# A minibinder against the sulfur relay protein TusB

The target is the sulfur relay protein TusB from Halioglobus, or possibly one domain of it.

Target sequence: MLITWWAADMILHTVATLSTLADCLAVAGADDSILLMGDGVYAALANSEFSQTLKASGLRIEVMESDASAAGIAQELLAFPATDMAGFVALTEEYPRQLAWY

Starting binder: SNQKAALRKLILAILKFGAKGWKAFSPEQREEMKEEMKEMYKKLSPELARIFENVLRKNFPDQPEEVDEFIRYLKD

Predicted starting complex, target first:
Amino acid sequence: MLITWWAADMILHTVATLSTLADCLAVAGADDSILLMGDGVYAALANSEFSQTLKASGLRIEVMESDASAAGIAQELLAFPATDMAGFVALTEEYPRQLAWY
Amino acid sequence: SNQKAALRKLILAILKFGAKGWKAFSPEQREEMKEEMKEMYKKLSPELARIFENVLRKNFPDQPEEVDEFIRYLKD
């Protein structure tokens, strides 16, 4: 019987587009994390409706620092912590299961 | 909800297949997994089924014909 392999696992979601964010949130469980990257970093703008939706989810949300910087977003305008490459590697070790949204 | 739980179980199945590889399972295990996935898929609304199918296609991009065949199986 394979039911035990369905057991709830934590997923790291990497969200690279705004258009996939709603689908990601439909899948995400309470113990999952979201890393915003690429064009997805615009969801982290503190004054956006996206950031309010993400805050309401109660999920752990982080923003790829290099992508936010490349987009010209000052760090104080982000509603969520910025994460560098070393932090991203640490997330991938913390969450062996990962799902990309692009 | 019941539908969201089914969607999540289906997503986790995809991720476990990728982690272990389809060939790591016996033919009997593969058949059992397919039947369990079919039961979960039946619970999904059309919107949630679309989400699952998109995730499936993106996680197996080099096997589009096998993915299409599996989706047809789930819909039967």

Every structure and effect here is a prediction, with no binding measurements behind it.

## Helices 1 and 4 and their neighbors

Our first mutant changes the binder's arginine 8 to glutamate, isoleucine 11 to valine, leucine 15 to proline and isoleucine 51 to valine. On TusB, the arginine pairs with Asp32 and hydrogen-bonds to the Asp9 and Val27 backbones. The others meet, respectively, TusB's Val27, its Ile11 and Arg97, and its Asp23 and Trp101. Computed binding goes down sharply. Glutamate loses those polar bonds, and proline probably strains helix 1.

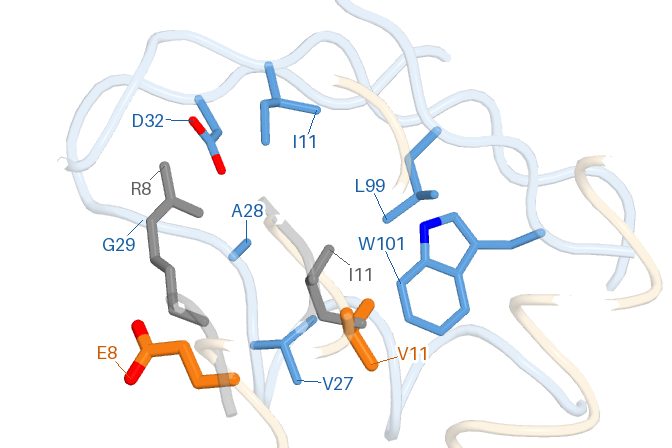
Arginine 8 to glutamate and isoleucine 11 to valine near TusB's Val27 and Asp32, with old side chains gray, new ones orange and target residues blue. Dashes in these pictures mark polar contacts in a single prediction; the description keeps to bonds found in a majority of the models.

Keeping the starting design as baseline, we try arginine 8 to histidine, arginine 50 to histidine and isoleucine 51 to asparagine. Of these, only Arg50 lacks a steady partner. Down goes computed binding, a long way, leaving no reliable placement. Histidine, short and mostly neutral, probably cannot reproduce Arg8's salt bridge.

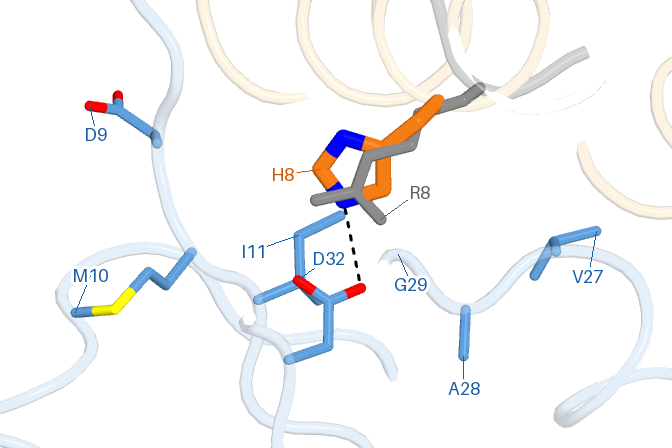
Arginine 8 to histidine, beside TusB's Asp9, Val27 and Asp32.

Next come lysine 9 to leucine, alanine 13 to valine, phenylalanine 17 to leucine and methionine 37 to phenylalanine, all at residues touching TusB's Trp5 or Trp6. Computed binding goes down. Leu9 finds the target's Ile3 and Ala7, but Phe37 has no stable partner and several Trp5 contacts vanish. The reshaped surface may fit the tryptophans less well.

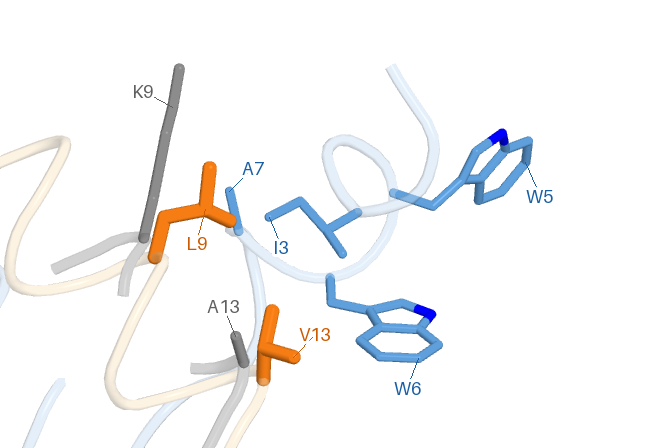
Lysine 9 to leucine and alanine 13 to valine, with TusB's Ile3, Trp5, Trp6 and Ala7.

Now take glutamine 29 to alanine, isoleucine 51 to methionine and valine 55 to asparagine. The glutamine grazes TusB's Leu2, the other two share its Trp101, and the valine also meets its Leu99. We see a large drop in computed binding, with uncertain docking. Polar asparagine plausibly suits that oily patch poorly.

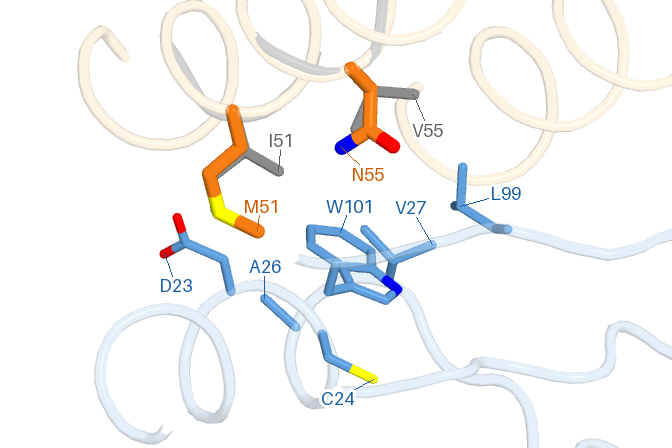
Isoleucine 51 to methionine and valine 55 to asparagine, overlaid on the baseline pose near TusB's Leu99 and Trp101.

Consider arginine 8 to tyrosine, leucine 15 to glutamine, arginine 50 to serine and isoleucine 51 to leucine. These involve the Asp32 salt bridge and the contacts with TusB's Ile11, Arg97 and Trp101. Computed binding goes far down, and no trustworthy complex emerges. Losing both a charge pair and a hydrophobic side chain could explain it.

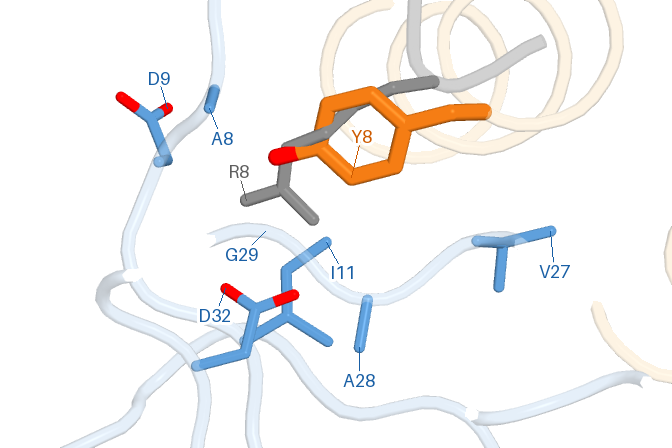
Arginine 8 to tyrosine, near TusB's Asp9, Val27 and Asp32.

## Around the target's N-terminal segment

This mutant combines lysine 16 to arginine, glutamine 29 to glutamate and glutamate 31 to lysine. Lys16 pairs with TusB's Asp9, bonds to its Trp5 backbone and lies near its like-charged Arg97; the others contribute little contact. Computed binding holds about level, so the baseline stays. Arginine keeps touching Trp5 but loses both polar bonds, apparently at little net cost.

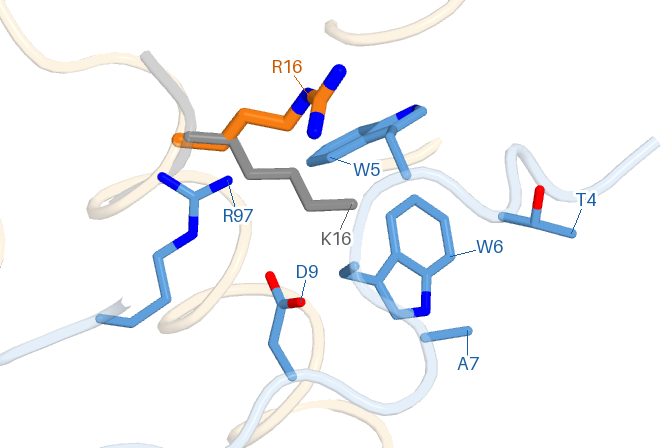
Lysine 16 to arginine, among TusB's Trp5, Asp9 and Arg97.

We turn to arginine 8 to isoleucine, leucine 10 to alanine, leucine 12 to serine and methionine 33 to lysine. Beyond the arginine's polar network, Leu10 brushes TusB's Trp6, Leu12 meets its Ile11, and Met33 its Trp5. Computed binding goes down steeply, without a dependable pose. Probably both polar anchoring and hydrophobic cover suffer.

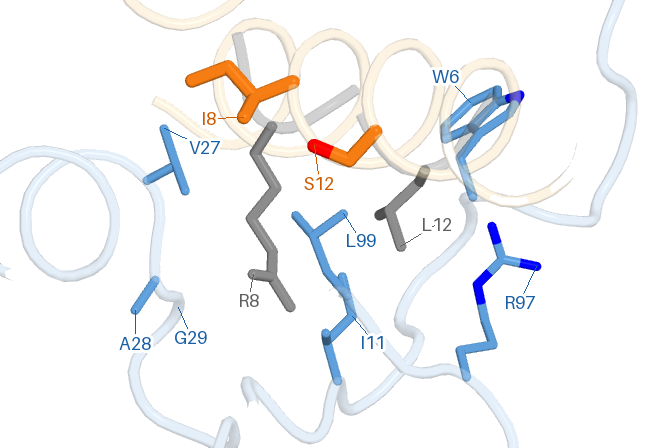
Arginine 8 to isoleucine and leucine 12 to serine, near TusB's Trp6, Ile11 and Val27.

What about lysine 4 to alanine, lysine 16 to proline and glutamine 29 to leucine? Lys4 and Gln29 only skim TusB's Ala26 and Leu2, while Lys16 holds its Trp5 and Asp9. The result is lower computed binding. Proline merely grazes Arg97, and the binder's Leu15 and Phe17 lose contacts too, suggesting a disturbed helix.

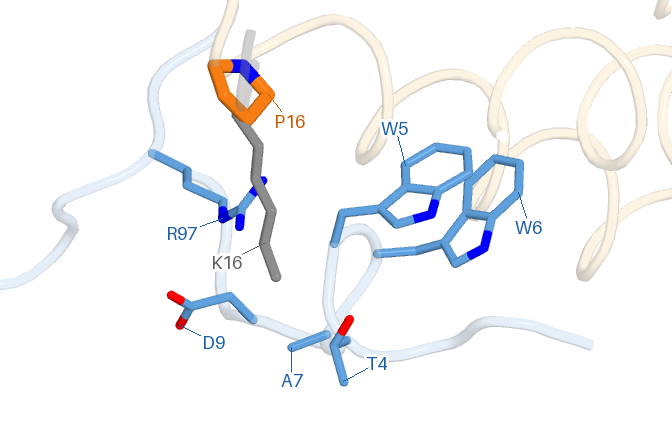
Lysine 16 to proline, with TusB's Trp5, Asp9 and Arg97.

Next we combine lysine 9 to leucine, lysine 16 to arginine and methionine 33 to isoleucine. Lys9 rests against TusB's Trp6, and the other two against its Trp5. Computed binding goes up, and all three replacements enter the baseline. Leu9 meets the target's Ile3, Thr4 and Ala7; Arg16 touches Trp6 and pairs with Asp9; Ile33 finds Leu2. The target's N-terminal segment seems to settle differently against a more hydrophobic surface. Two of these replacements appeared earlier without a gain, so context probably matters.

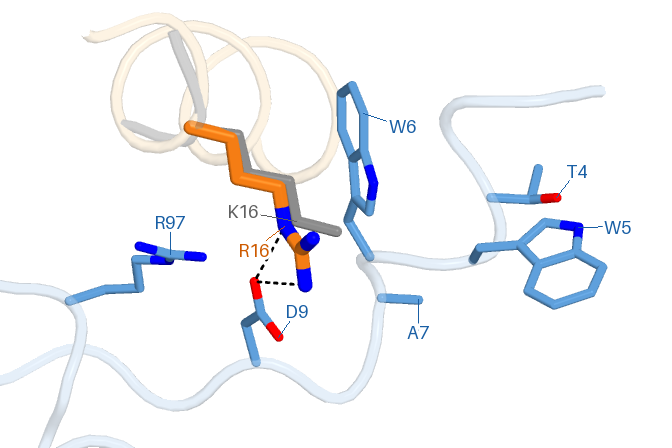
Lysine 16 to arginine, near TusB's Trp6, Asp9 and Arg97.

## The Trp101 patch and the helix 1 face

On this new baseline we try alanine 13 to asparagine, glutamate 32 to lysine and isoleucine 51 to asparagine. These touch TusB's Trp6, Leu2 and Asp23, respectively. Computed binding goes down heavily, and the placement is unreliable. Asparagine may be too bulky or polar beside the tryptophan.

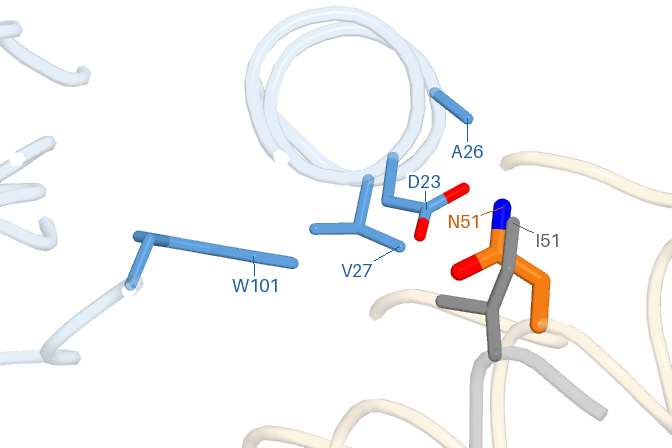
Isoleucine 51 to asparagine, near TusB's Asp23 and Trp101.

Then come leucine 9 to isoleucine, arginine 16 to methionine and isoleucine 51 to histidine. Their partners include TusB's Ile3, Asp9 and Asp23, in that order. A steep fall in computed binding follows, with no convincing pose. Methionine cannot form a salt bridge, and isoleucine's branching may fit differently from leucine's.

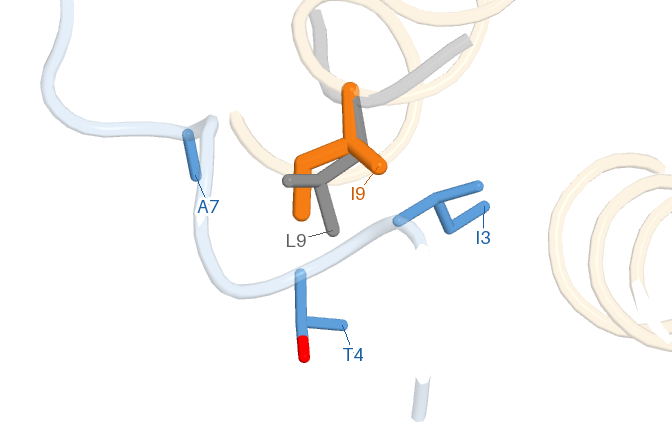
Leucine 9 to isoleucine, beside TusB's Ile3, Thr4 and Ala7.

Here we change lysine 4 to alanine, arginine 8 to glutamine, glutamate 36 to phenylalanine and valine 55 to histidine. Lys4 now bonds to TusB's Leu25 and Ala28 backbones, and Glu36 to its Leu2 and Ile3 backbones; Arg8 and Val55 still meet Asp32 and Trp101. Computed binding goes way down, leaving the docking unresolved. Stripping out several polar anchors is the likely cause.

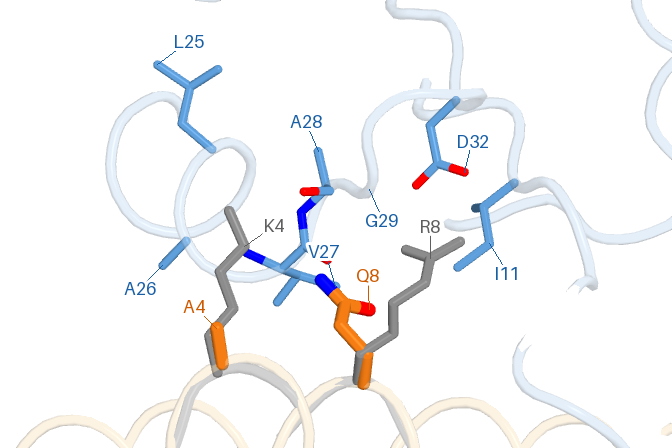
Arginine 8 to glutamine and lysine 4 to alanine, overlaid on the baseline pose near TusB's Leu25, Ala28 and Asp32.

Now for leucine 12 to tryptophan, arginine 16 to tyrosine, glutamate 32 to lysine and lysine 58 to phenylalanine. Leu12 nestles among TusB's Trp6, Ala7, Asp9 and Ile11; the others meet its Asp9, Leu2 and Tyr102. Computed binding goes down markedly. Trp12 reaches the target's Arg97 and Phe58 its Thr20 and Trp101, but Tyr16 gives up Trp6 and the Asp9 salt bridge. Added bulk apparently does not compensate.

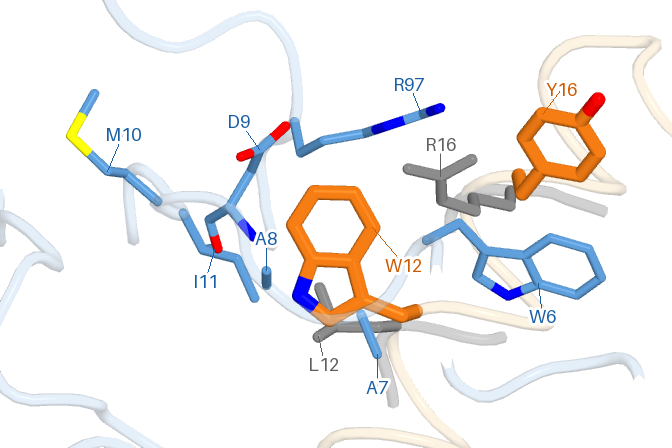
Leucine 12 to tryptophan and arginine 16 to tyrosine, with TusB's Trp6, Asp9, Ile11 and Arg97.

## Contacts from helices 1 and 3

This mutant has isoleucine 11 to alanine, glutamate 36 to leucine and lysine 58 to glutamine. Ile11 leans on TusB's Val27, while the other two bond to backbone at opposite ends of the target chain. Computed binding goes down a great deal, with no secure pose. Leucine cannot make glutamate's hydrogen bonds, and alanine may leave a gap.

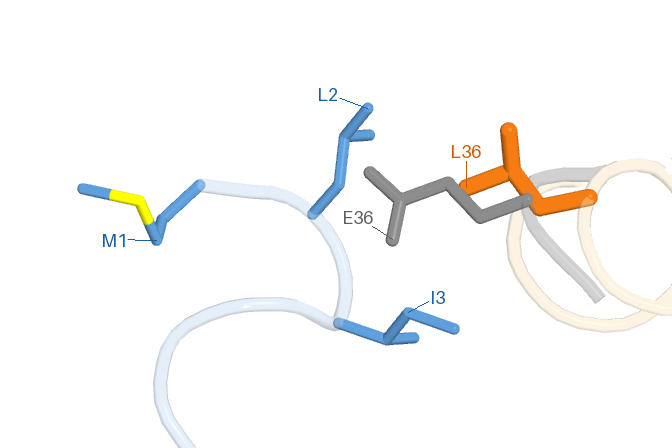
Glutamate 36 to leucine, beside TusB's Met1, Leu2 and Ile3.

Within helix 1, we try arginine 8 to tyrosine, leucine 9 to phenylalanine, leucine 12 to methionine and alanine 13 to threonine. Together these span TusB's Ile3, Trp6, Ile11 and Asp32. Computed binding plunges, and the arrangement is uncertain. Crowding may compound the loss of arginine's charge.

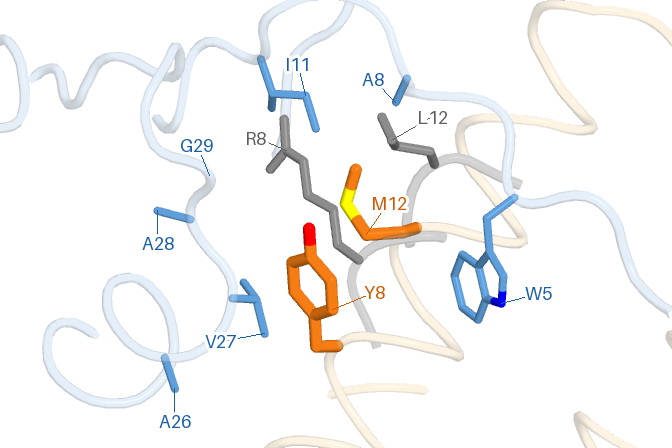
Arginine 8 to tyrosine and leucine 12 to methionine, near TusB's Ile11 and Val27.

Next are leucine 9 to phenylalanine, leucine 15 to serine and isoleucine 33 to asparagine, whose partners include TusB's Ile3, Ile11 and Leu2, respectively. Computed binding ends far down, without a credible complex. The two polar replacements probably deprive hydrophobic target residues of cover.

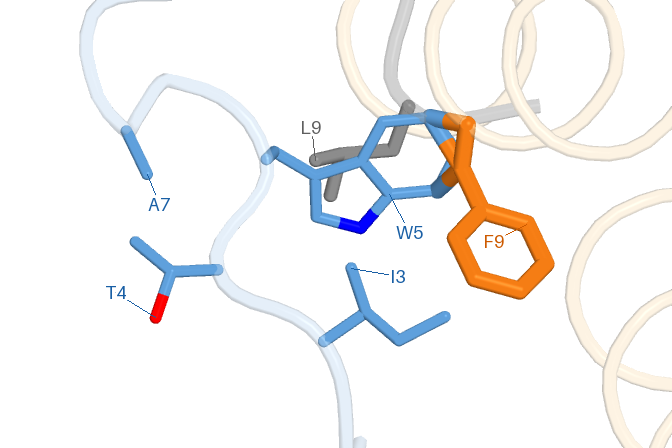
Leucine 9 to phenylalanine, near TusB's Ile3, Thr4 and Ala7.

Take leucine 15 to lysine, glutamine 29 to histidine and glutamate 36 to isoleucine. Leu15 lies against TusB's Ile11 and Arg97, and the other two contact its Leu2. Computed binding goes down severely, and the pose is doubtful. Lysine could be repelled by Arg97, while isoleucine's side chain cannot accept backbone hydrogen bonds.

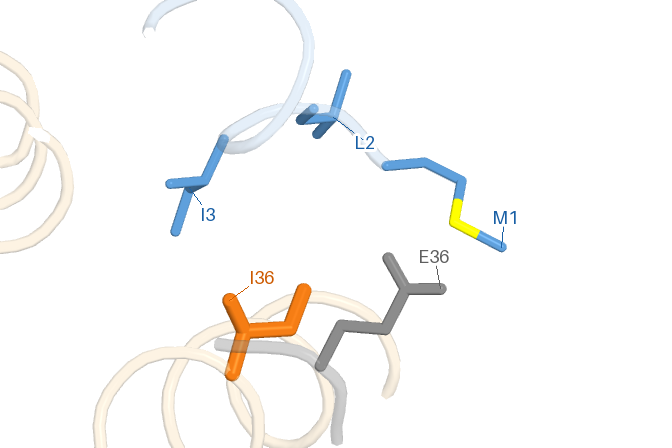
Glutamate 36 to isoleucine, with TusB's Met1, Leu2 and Ile3.

Now we change alanine 5 to glutamine, isoleucine 11 to valine, alanine 24 to asparagine and glutamate 31 to aspartate. Only Ile11 has a steady partner, TusB's Val27. Up goes computed binding, and all four replacements are kept. Valine retains Val27 and the binder's Leu7 gains TusB's Ala26, while Leu12 loses Ala7. The other new residues stay off the target, and these contacts do not clearly explain the gain.

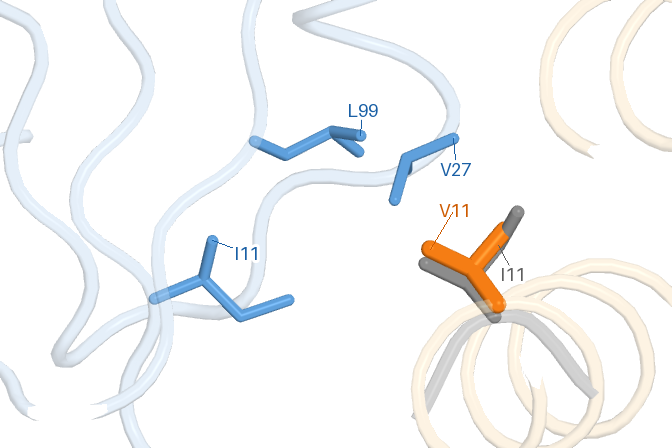
Isoleucine 11 to valine, near TusB's Val27 and Leu99.

## The whole interface

That mutant is the best overall, with a confidently modelled interface and computed binding above the starting design's.

Final binder: SNQKQALRLLVLAILRFGAKGWKNFSPEQRDEIKEEMKEMYKKLSPELARIFENVLRKNFPDQPEEVDEFIRYLKD

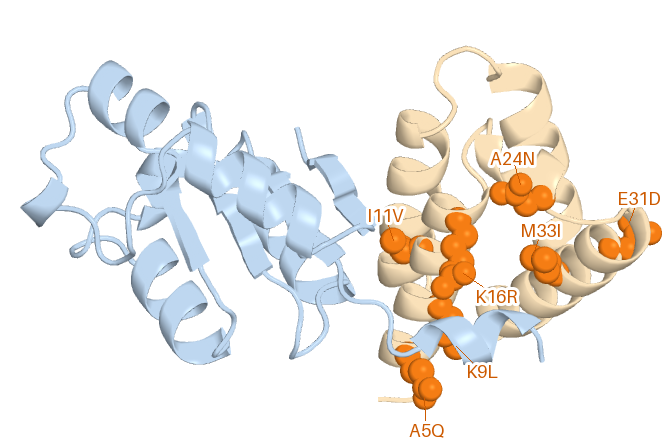
The final complex, with TusB pale blue, the binder pale orange and side chains that differ from the start as orange spheres.

So what does TusB want? The predictions favor polar anchors around an aliphatic face. Binder position 8 suits arginine, reaching the target's Asp32 and nearby backbone, and position 16 a positive side chain near its Asp9. Glu36 holds the target's N-terminal backbone, Lys4 the backbone around Ala26, and Lys58 that of Tyr102.

Between these, the models favor leucines at binder positions 9, 12 and 15, small Ala13 against TusB's Trp6, valine or isoleucine at 11 against its Val27, and Ile33 against its Leu2. The binder's Ile51 and Val55 cover TusB's Trp101.

The predictions argue against proline in helix 1, polar or bulky aromatic residues on that aliphatic face, and replacing Arg8, Glu36 or Ile51. Since replacements always came in groups, these preferences are inferences from combinations.